# Fitting an antibody to a Proteus lipoprotein

A phenylalanine juts from a helix at this site, with a leucine one turn before it and a glycine one turn after, in a surface ringed by lysines. The target is a DUF6694 family lipoprotein from Proteus, and the binder is an antibody Fv. All structures and binding outcomes here are computational estimates, not measurements.

Target: MKKFLTVAVLSLFLIGCGEAKFKASSTDEIKQSMQLMKEELPAEQFAQLQKAVLKAMFEVGSTKGSDQEKQQLFKDKLDGKTAKEIIEMAEKK

Starting binder: VH: EVQLVESGGGLVQPGRSLKLSCLASGSDLFFFIYKWIRQAPGKGLEWVASIFNDDEDTYYADTVKGRFTISRDNARNTLYLQMTSLRSEDTALYYCAAQHFFPRGFGKEFWGPGTVVTVSS VL: EIVLTQSPTTMAASPGEKVTLNCLASSSVSKPTWYQQKSGASPKLWIYGTLNRASGVPNRFSGSGSGTSYSLAISSMEAEDVATYYCLHFYEFLSETFGAGTKLELK

Here is the predicted structure of the unmutated complex.
Amino acid sequence: MKKFLTVAVLSLFLIGCGEAKFKASSTDEIKQSMQLMKEELPAEQFAQLQKAVLKAMFEVGSTKGSDQEKQQLFKDKLDGKTAKEIIEMAEKK
Amino acid sequence: EVQLVESGGGLVQPGRSLKLSCLASGSDLFFFIYKWIRQAPGKGLEWVASIFNDDEDTYYADTVKGRFTISRDNARNTLYLQMTSLRSEDTALYYCAAQHFFPRGFGKEFWGPGTVVTVSS
Amino acid sequence: EIVLTQSPTTMAASPGEKVTLNCLASSSVSKPTWYQQKSGASPKLWIYGTLNRASGVPNRFSGSGSGTSYSLAISSMEAEDVATYYCLHFYEFLSETFGAGTKLELK
Repeated sequence: MKKFLTVAVLSLFLIGCGEAKFKASSTDEIKQSMQLMKEELPAEQFAQLQKAVLKAMFEVGSTKGSDQEKQQLFKDKLDGKTAKEIIEMAEKK
Repeated sequence: EVQLVESGGGLVQPGRSLKLSCLASGSDLFFFIYKWIRQAPGKGLEWVASIFNDDEDTYYADTVKGRFTISRDNARNTLYLQMTSLRSEDTALYYCAAQHFFPRGFGKEFWGPGTVVTVSS
Repeated sequence: EIVLTQSPTTMAASPGEKVTLNCLASSSVSKPTWYQQKSGASPKLWIYGTLNRASGVPNRFSGSGSGTSYSLAISSMEAEDVATYYCLHFYEFLSETFGAGTKLELK
């Protein structure tokens, strides 16, 4: 557990200057952001990102509102954030 | 729009193995939650397994843990259910389902017509 | 683990009647989901997040509830609403449990 996590975290920090930011204004941008982050992150950290994005999706889906309002809420949660920020946000909830 | 078609069902003896396939076609196949759900004759729905994009995010019902394995081949857009140590209780119509991940399709799910598995001596 | 108990097991309603289907959880749950299944067809997502209608679901359907007690309501029964309705609970998003279903018939 802890040793693999430690190596992955250190590798990310040592490499991670200029980290990609999640773009969530459209479905195409979301797909591109996920694909970019899949290529940049270790598999375990990308899985954490996927779970964090999924958690945000279920939280947004639980709200009352139109598809457009839900899309805006999803954008508000994720747009402009790094993968690390998104993962940390999901862990605090 | 997504279409799902299951295959690989059939009649098998208890203790044997069977592998089900679910072919996905359509647009925007990236980032779906894929599931297997079964329904025994005259009975209700039972969730079997889910996968979120790869082997590291797999989940199983207690009734199938250790016997069934869900997996994906993204290059072929195919979902699998490997079933081993089959029991008569596993007799059911097995559905493949895909839950939309992104906000535009939120509130949509796609289901196949199912494939029949019969486990009998 | 959470058990979902649906009641009644079978219900009949005349056209125009209000229908209420119940789902009782063995412990507190949040945001249960409902499915509609017509005879001989695959299930369809119907209500999600307790109160949201899935795409294409008529406005006469609504969901409500909190804690352990949840309902799916039809404000005015129509013949096309004949189906079995299942409630569902998600554990940690991806693990699921269905109720046994309520069969709704036309009277």

Numbering is sequential along each chain, rather than by an antibody scheme. Binder residues are marked HC (heavy chain) or LC (light chain), and unmarked residues are the target's. Each variant is compared with the baseline, the best design so far.

## CDR-H3 and CDR-H1

Does changing F to I at HC position 102 and P to T at HC position 103 sacrifice binding strength? In CDR-H3, HC F102 rests against I30 and M57, and HC P103 against Q71 and F74. Predicted strength is preserved, and the baseline stays. The pose shifts, with isoleucine meeting I30 and K31 and threonine only grazing M57. New contacts elsewhere may offset those lost.

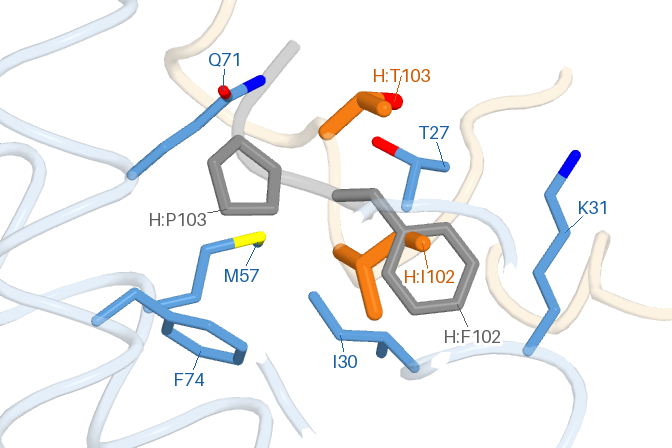
F to I at HC position 102 and P to T at HC position 103 near I30, M57 and F74, with old side chains gray, new ones orange and target residues blue. Throughout, dashed lines are the polar contacts of just the one model drawn; the description keeps to bonds found in a majority of the models.

What does F to S at HC position 30 do to affinity? The CDR-H1 phenylalanine only brushes K31. Predicted affinity holds steady. Serine makes no lasting contact, suggesting that the ring contributes little.

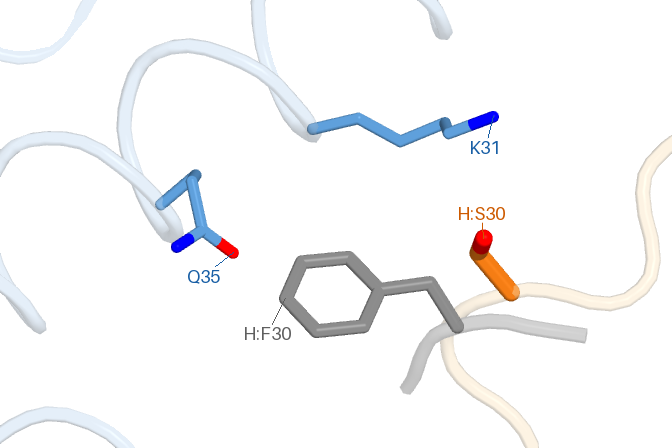
F to S at HC position 30, near K31 and Q35.

Does pairing F to L at HC position 30 with R to K at HC position 104 tighten or loosen the complex? HC F30 skims K31, and HC R104, in CDR-H3, skims T27 and D67. Neither: the modelled complex is about as tight. Leucine finds no partner, while lysine keeps the positive charge and lies along Q71. Both positions seem peripheral.

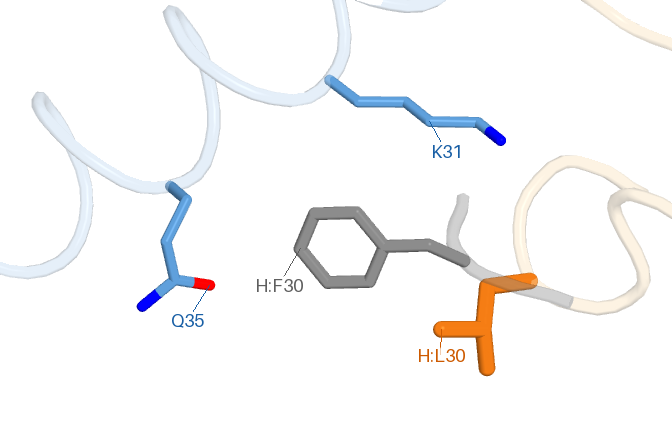
F to L at HC position 30, near K31 and Q35.

Would F to D at HC position 30, replacing that glancing touch on K31, be a gain or a loss? Neither is predicted, so the starting design remains the baseline. Aspartate forms a salt bridge with K31, but HC D28 already pairs with that lysine, and a second exposed bridge may only repay the cost of shedding water.

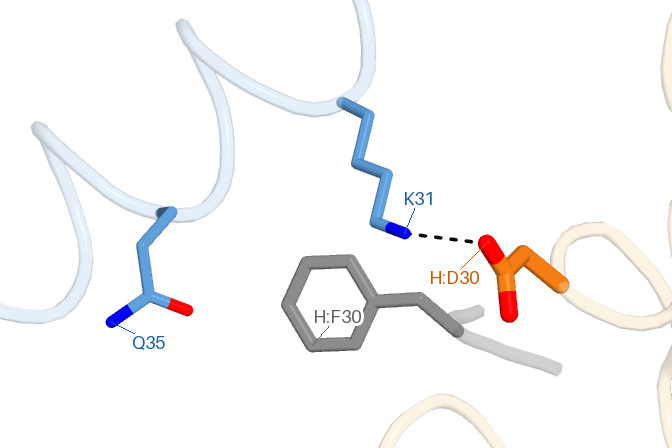
F to D at HC position 30, beside K31 and Q35.

## The helix face around F58

Is a variant with F to S at HC position 52 and F to R at HC position 106 worse than the baseline? HC F52, in CDR-H2, covers Q50 and L54, while HC F106, in CDR-H3, covers F58 and G61. Yes, predicted binding is worse. The model cannot place this variant reliably, so its contacts are unknown. Taking two rings off a largely nonpolar face is a plausible cause.

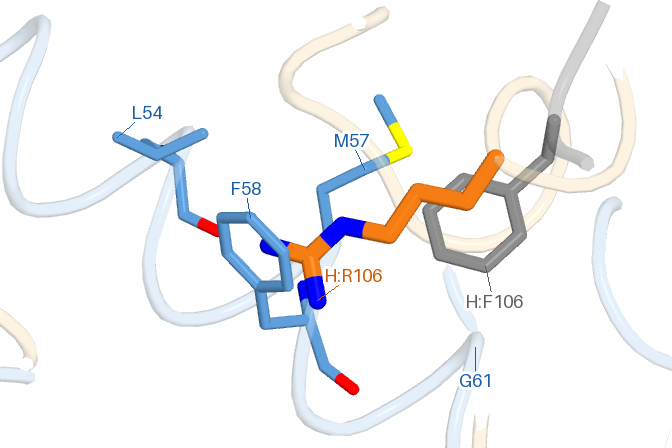
F to R at HC position 106 near F58 and G61, with the variant superimposed on the earlier pose.

Does K to Y at LC position 31 improve complementarity? The CDR-L1 lysine lies against S62. Yes, predicted binding improves greatly, and this becomes the baseline. Tyrosine spreads over F58 and G61, and HC F106 gains contact with V60 and K70. Glycine leaves the helix backbone exposed, which probably suits a flat ring, and removing a positive charge may help on this lysine-rich target.

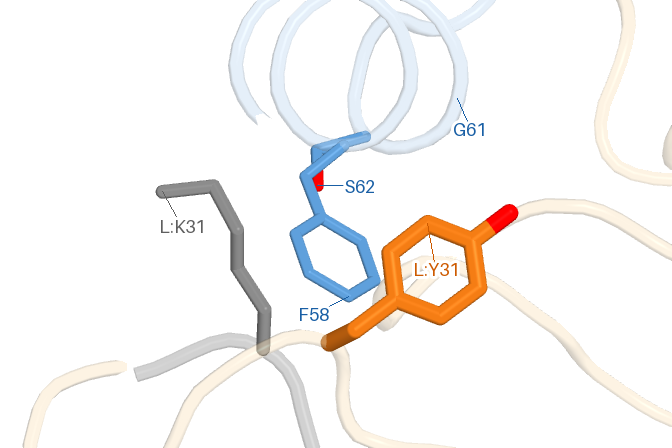
K to Y at LC position 31, beside F58, G61 and S62.

Does D to G at HC position 54, together with Y to E at LC position 31, sacrifice strength? HC D54, in CDR-H2, has no stable partner, while LC Y31 covers F58 and G61. Yes, predicted strength falls sharply. Neither replacement engages the target, and LC N52 loses its hydrogen bond to the G61 backbone. The missing ring is the likelier cause, though glycine may contribute.

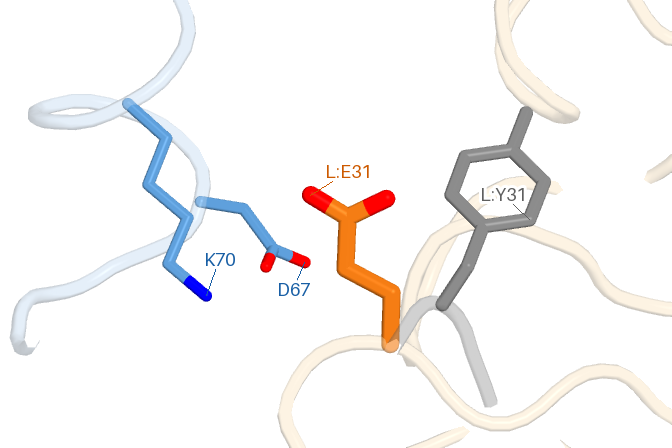
Y to E at LC position 31, with the old binder superimposed on the new pose and D67 and K70 drawn.

## The heavy-chain rim

What do D to L at HC position 57 and G to F at HC position 105 do to affinity? Neither old residue, in CDR-H2 and CDR-H3 respectively, keeps contact with the target. Predicted affinity rises, and both changes enter the baseline. Leucine lies against K51, whose long hydrocarbon stem can accept a nonpolar partner, while HC I33 and HC Q99 now reach M57. The phenylalanine makes no steady contact but might shape its loop, so the credit cannot be divided.

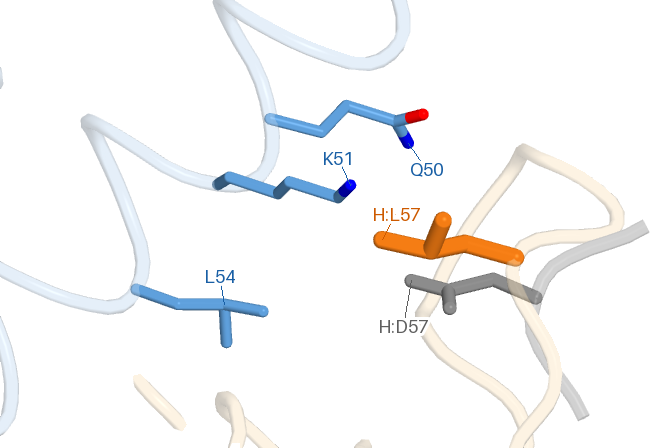
D to L at HC position 57, near Q50, K51 and L54.

In the model, do R to G at HC position 104 and G to E at HC position 107 tighten or loosen the complex? HC R104 brushes D67 and Q71, and HC G107, also in CDR-H3, has no regular partner. They loosen it. The new glycine just reaches K70, glutamate sits near the similarly charged D67, and HC I33 and HC Q99 leave M57. Repulsion or altered loop flexibility could be responsible.

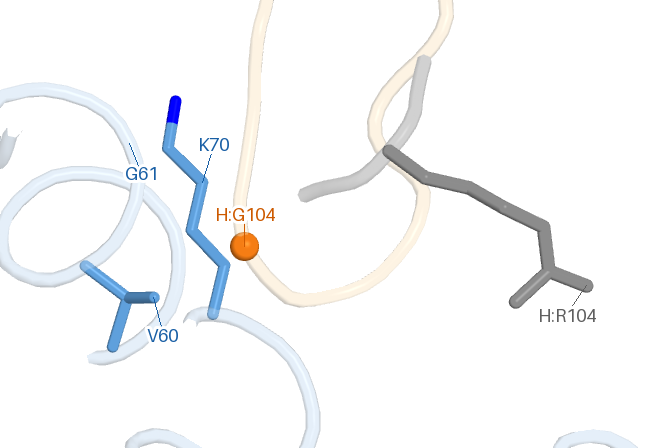
R to G at HC position 104 near V60, G61 and K70, with the old binder overlaid on the new pose.

Would I to T at HC position 33 with R to L at HC position 104 be a gain or a loss? HC I33, in CDR-H1, touches L54 and M57, while the arginine grazes D67 and Q71. The prediction is neither, and the baseline stands. Threonine loses both contacts and leucine settles against D67. The contacts do not explain why this costs so little.

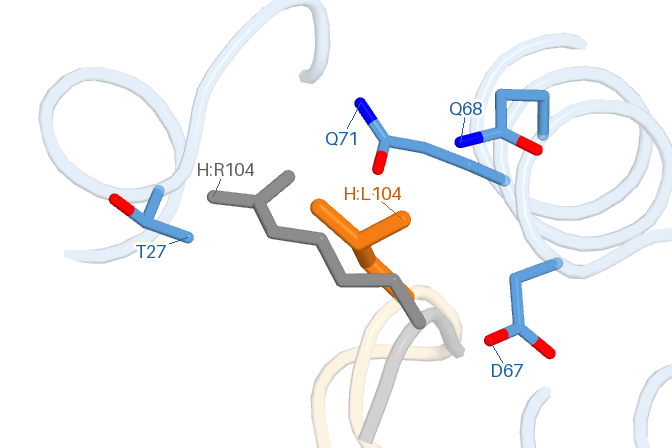
R to L at HC position 104, near D67 and Q71.

## The loop after G61

Is a variant with F to N at HC position 106 and N to T at LC position 52 worse than the baseline? HC F106 covers M57, V60 and G61. LC N52, in CDR-L2, hydrogen-bonds to K70 and the backbone of G61 and T63. Yes, it is predicted to bind far worse. Asparagine only skims M57, and threonine makes no lasting contact. Either the lost nonpolar cover or the lost hydrogen bonds could account for it.

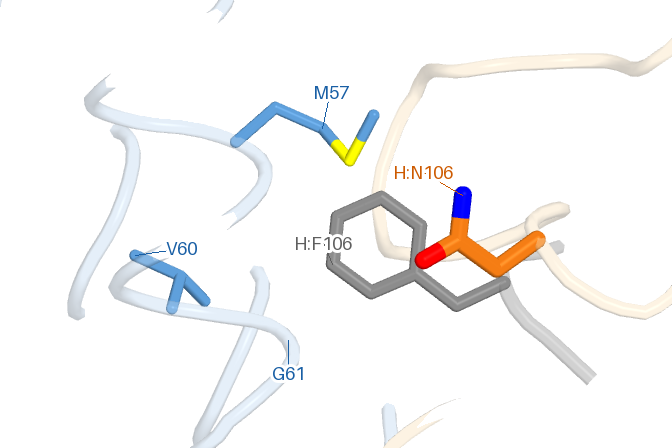
F to N at HC position 106, near M57, V60 and G61.

Does L to S at LC position 51 improve complementarity? This CDR-L2 leucine leans on K64. No, predicted binding is unchanged, and leucine stays for now. Serine hardly reaches K64, so that contact appears dispensable.

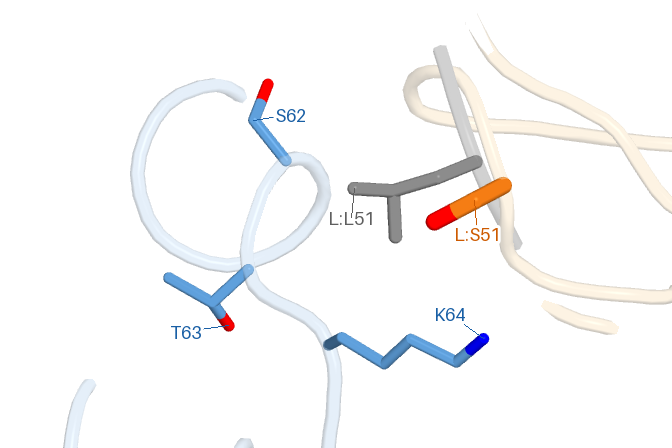
L to S at LC position 51, beside T63 and K64.

Do R to A at HC position 104 and N to H at LC position 52 sacrifice strength? The arginine lightly touches D67 and Q71, and the asparagine bonds to G61, T63 and K70. Yes, predicted strength drops. Alanine's backbone hydrogen-bonds to Q71. Histidine keeps the T63 bond and meets K64, but loses the other two bonds. Since HC position 104 has accepted other residues, histidine is the likelier cause.

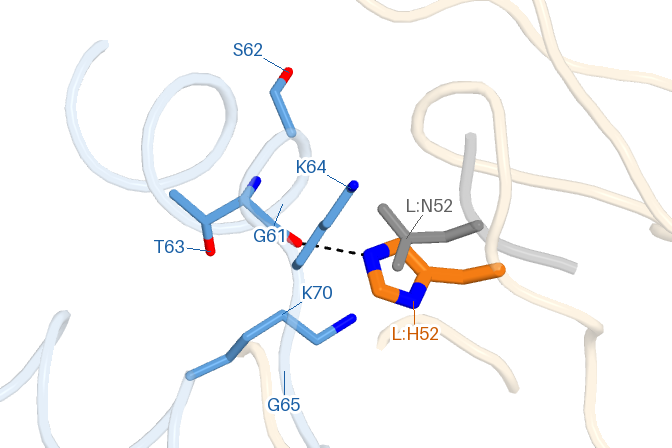
N to H at LC position 52, among G61, T63, K64 and K70.

## The stretch from F46 to G61

What do F to L at HC position 52 and L to D at HC position 57 do to affinity? HC F52 covers Q50 and L54, and HC L57 touches K51. They lower predicted affinity. The new leucine keeps only Q50, and aspartate merely brushes A47, Q50 and K51. Reduced nonpolar contact at either position may be why.

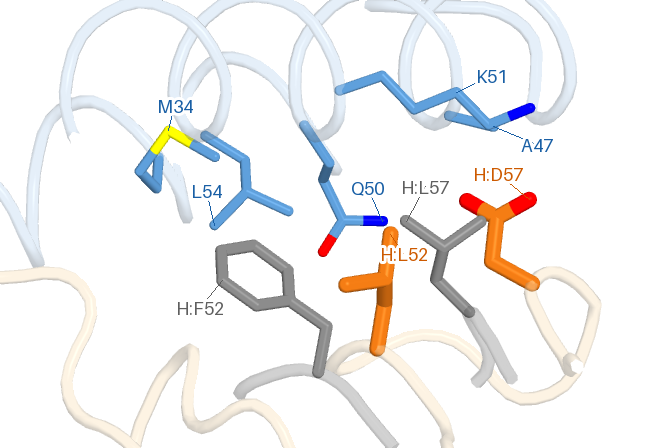
F to L at HC position 52 and L to D at HC position 57, near Q50, K51 and L54.

Do E to I at HC position 56 and L to S at LC position 51 tighten or loosen the complex? The CDR-H2 glutamate has no stable contact, and the leucine leans on K64. They tighten the modelled complex, and both join the baseline. Isoleucine reaches the nonpolar F46 and A47, while serine only grazes K64. Serine alone makes no difference, so isoleucine probably supplies the gain.

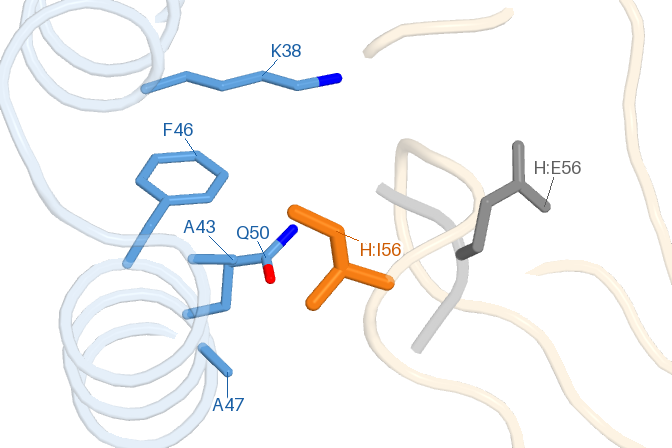
E to I at HC position 56, beside F46 and A47.

Would F to L at LC position 93 be a gain or a loss? The CDR-L3 ring touches K51 and L54. Neither is predicted, so phenylalanine stays. Leucine keeps both contacts and adds K55, suggesting that an aliphatic side chain serves equally well.

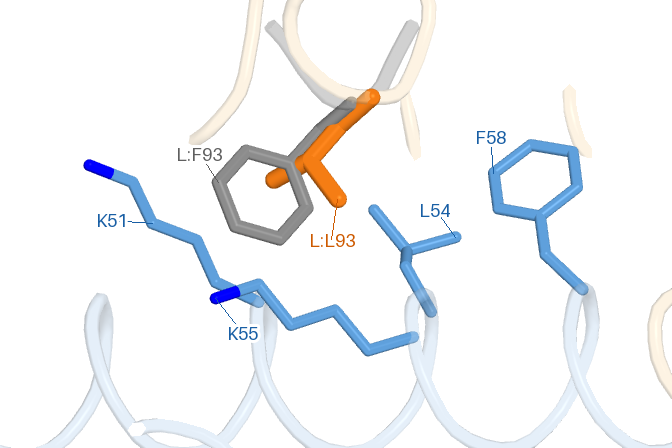
F to L at LC position 93, near K51, L54 and K55.

Is the variant with L to F at HC position 57 worse than the baseline? The leucine now fits against Q50 and K51. Yes, predicted binding is far worse. Phenylalanine meets M34 and Q50 instead. HC N53 and HC D54 lose their hydrogen bonds to Q50, and HC D28 loses its salt bridge with K31. The larger ring probably forces the binder to sit differently.

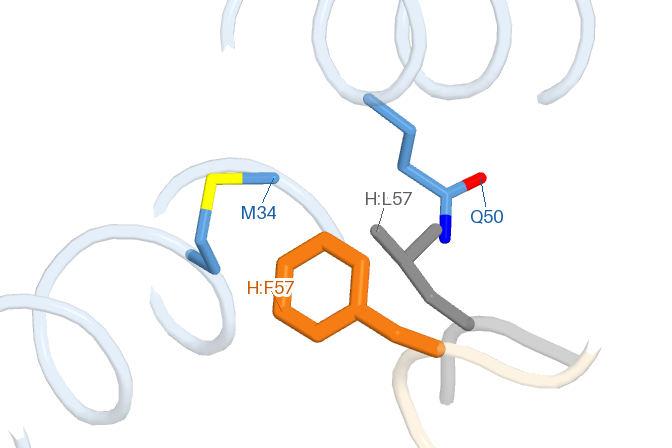
L to F at HC position 57 near M34 and Q50, with the old binder superimposed on the new pose.

Do N to P at HC position 53 and F to K at HC position 106 improve complementarity? HC N53, in CDR-H2, hydrogen-bonds to Q50, and HC F106 covers M57, V60 and G61. No, predicted binding worsens greatly. Proline only brushes Q50, lysine finds no steady partner, and HC D54 loses a salt bridge with K38. Proline may distort its loop, and a charge is probably ill suited to the patch the ring covered.

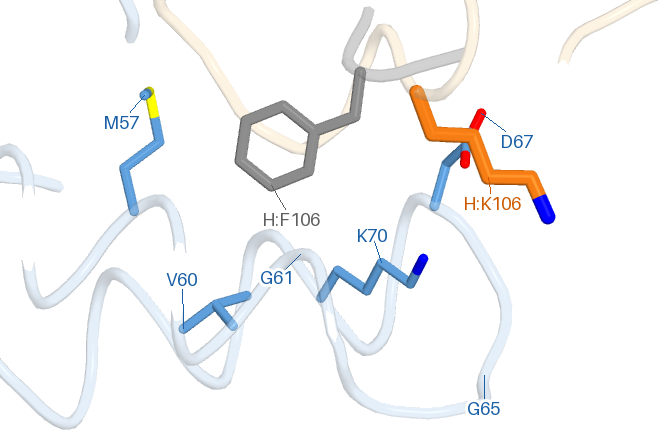
F to K at HC position 106, near M57, V60 and G61.

## What the target wants

The best design carries five changes: K to Y at LC position 31, L to S at LC position 51, and E to I, D to L and G to F at HC positions 56, 57 and 105. It is predicted to bind far better than the start, with a confidently modelled interface.

Final binder: VH: EVQLVESGGGLVQPGRSLKLSCLASGSDLFFFIYKWIRQAPGKGLEWVASIFNDDILTYYADTVKGRFTISRDNARNTLYLQMTSLRSEDTALYYCAAQHFFPRFFGKEFWGPGTVVTVSS VL: EIVLTQSPTTMAASPGEKVTLNCLASSSVSYPTWYQQKSGASPKLWIYGTSNRASGVPNRFSGSGSGTSYSLAISSMEAEDVATYYCLHFYEFLSETFGAGTKLELK

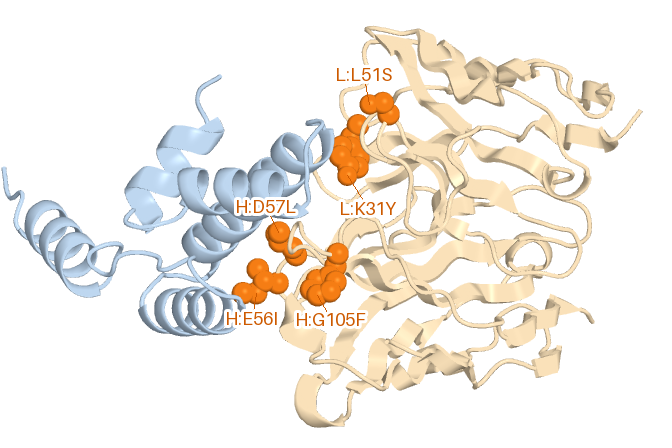
The final complex, with the target pale blue, the binder pale orange and the changed side chains as orange spheres.

The predictions favor nonpolar cover along the helix from F46 to G61. The clearest preference is a ring at LC position 31, over F58 and G61. They also favor isoleucine at HC position 56 against F46 and A47, and leucine at HC position 57 against Q50 and K51. Phenylalanines at HC positions 52 and 106 and asparagine at LC position 52 look worth keeping, though each is replaced only alongside another change. Polar residues complete the rim, with HC D28 facing K31, HC N53 facing Q50 and HC D54 facing K38.

HC positions 30 and 104 and LC positions 51 and 93 appear more forgiving. The predictions argue against polar replacements for the HC F106 ring, charges at LC position 31, an acid close to D67, and the extra bulk of phenylalanine at HC position 57.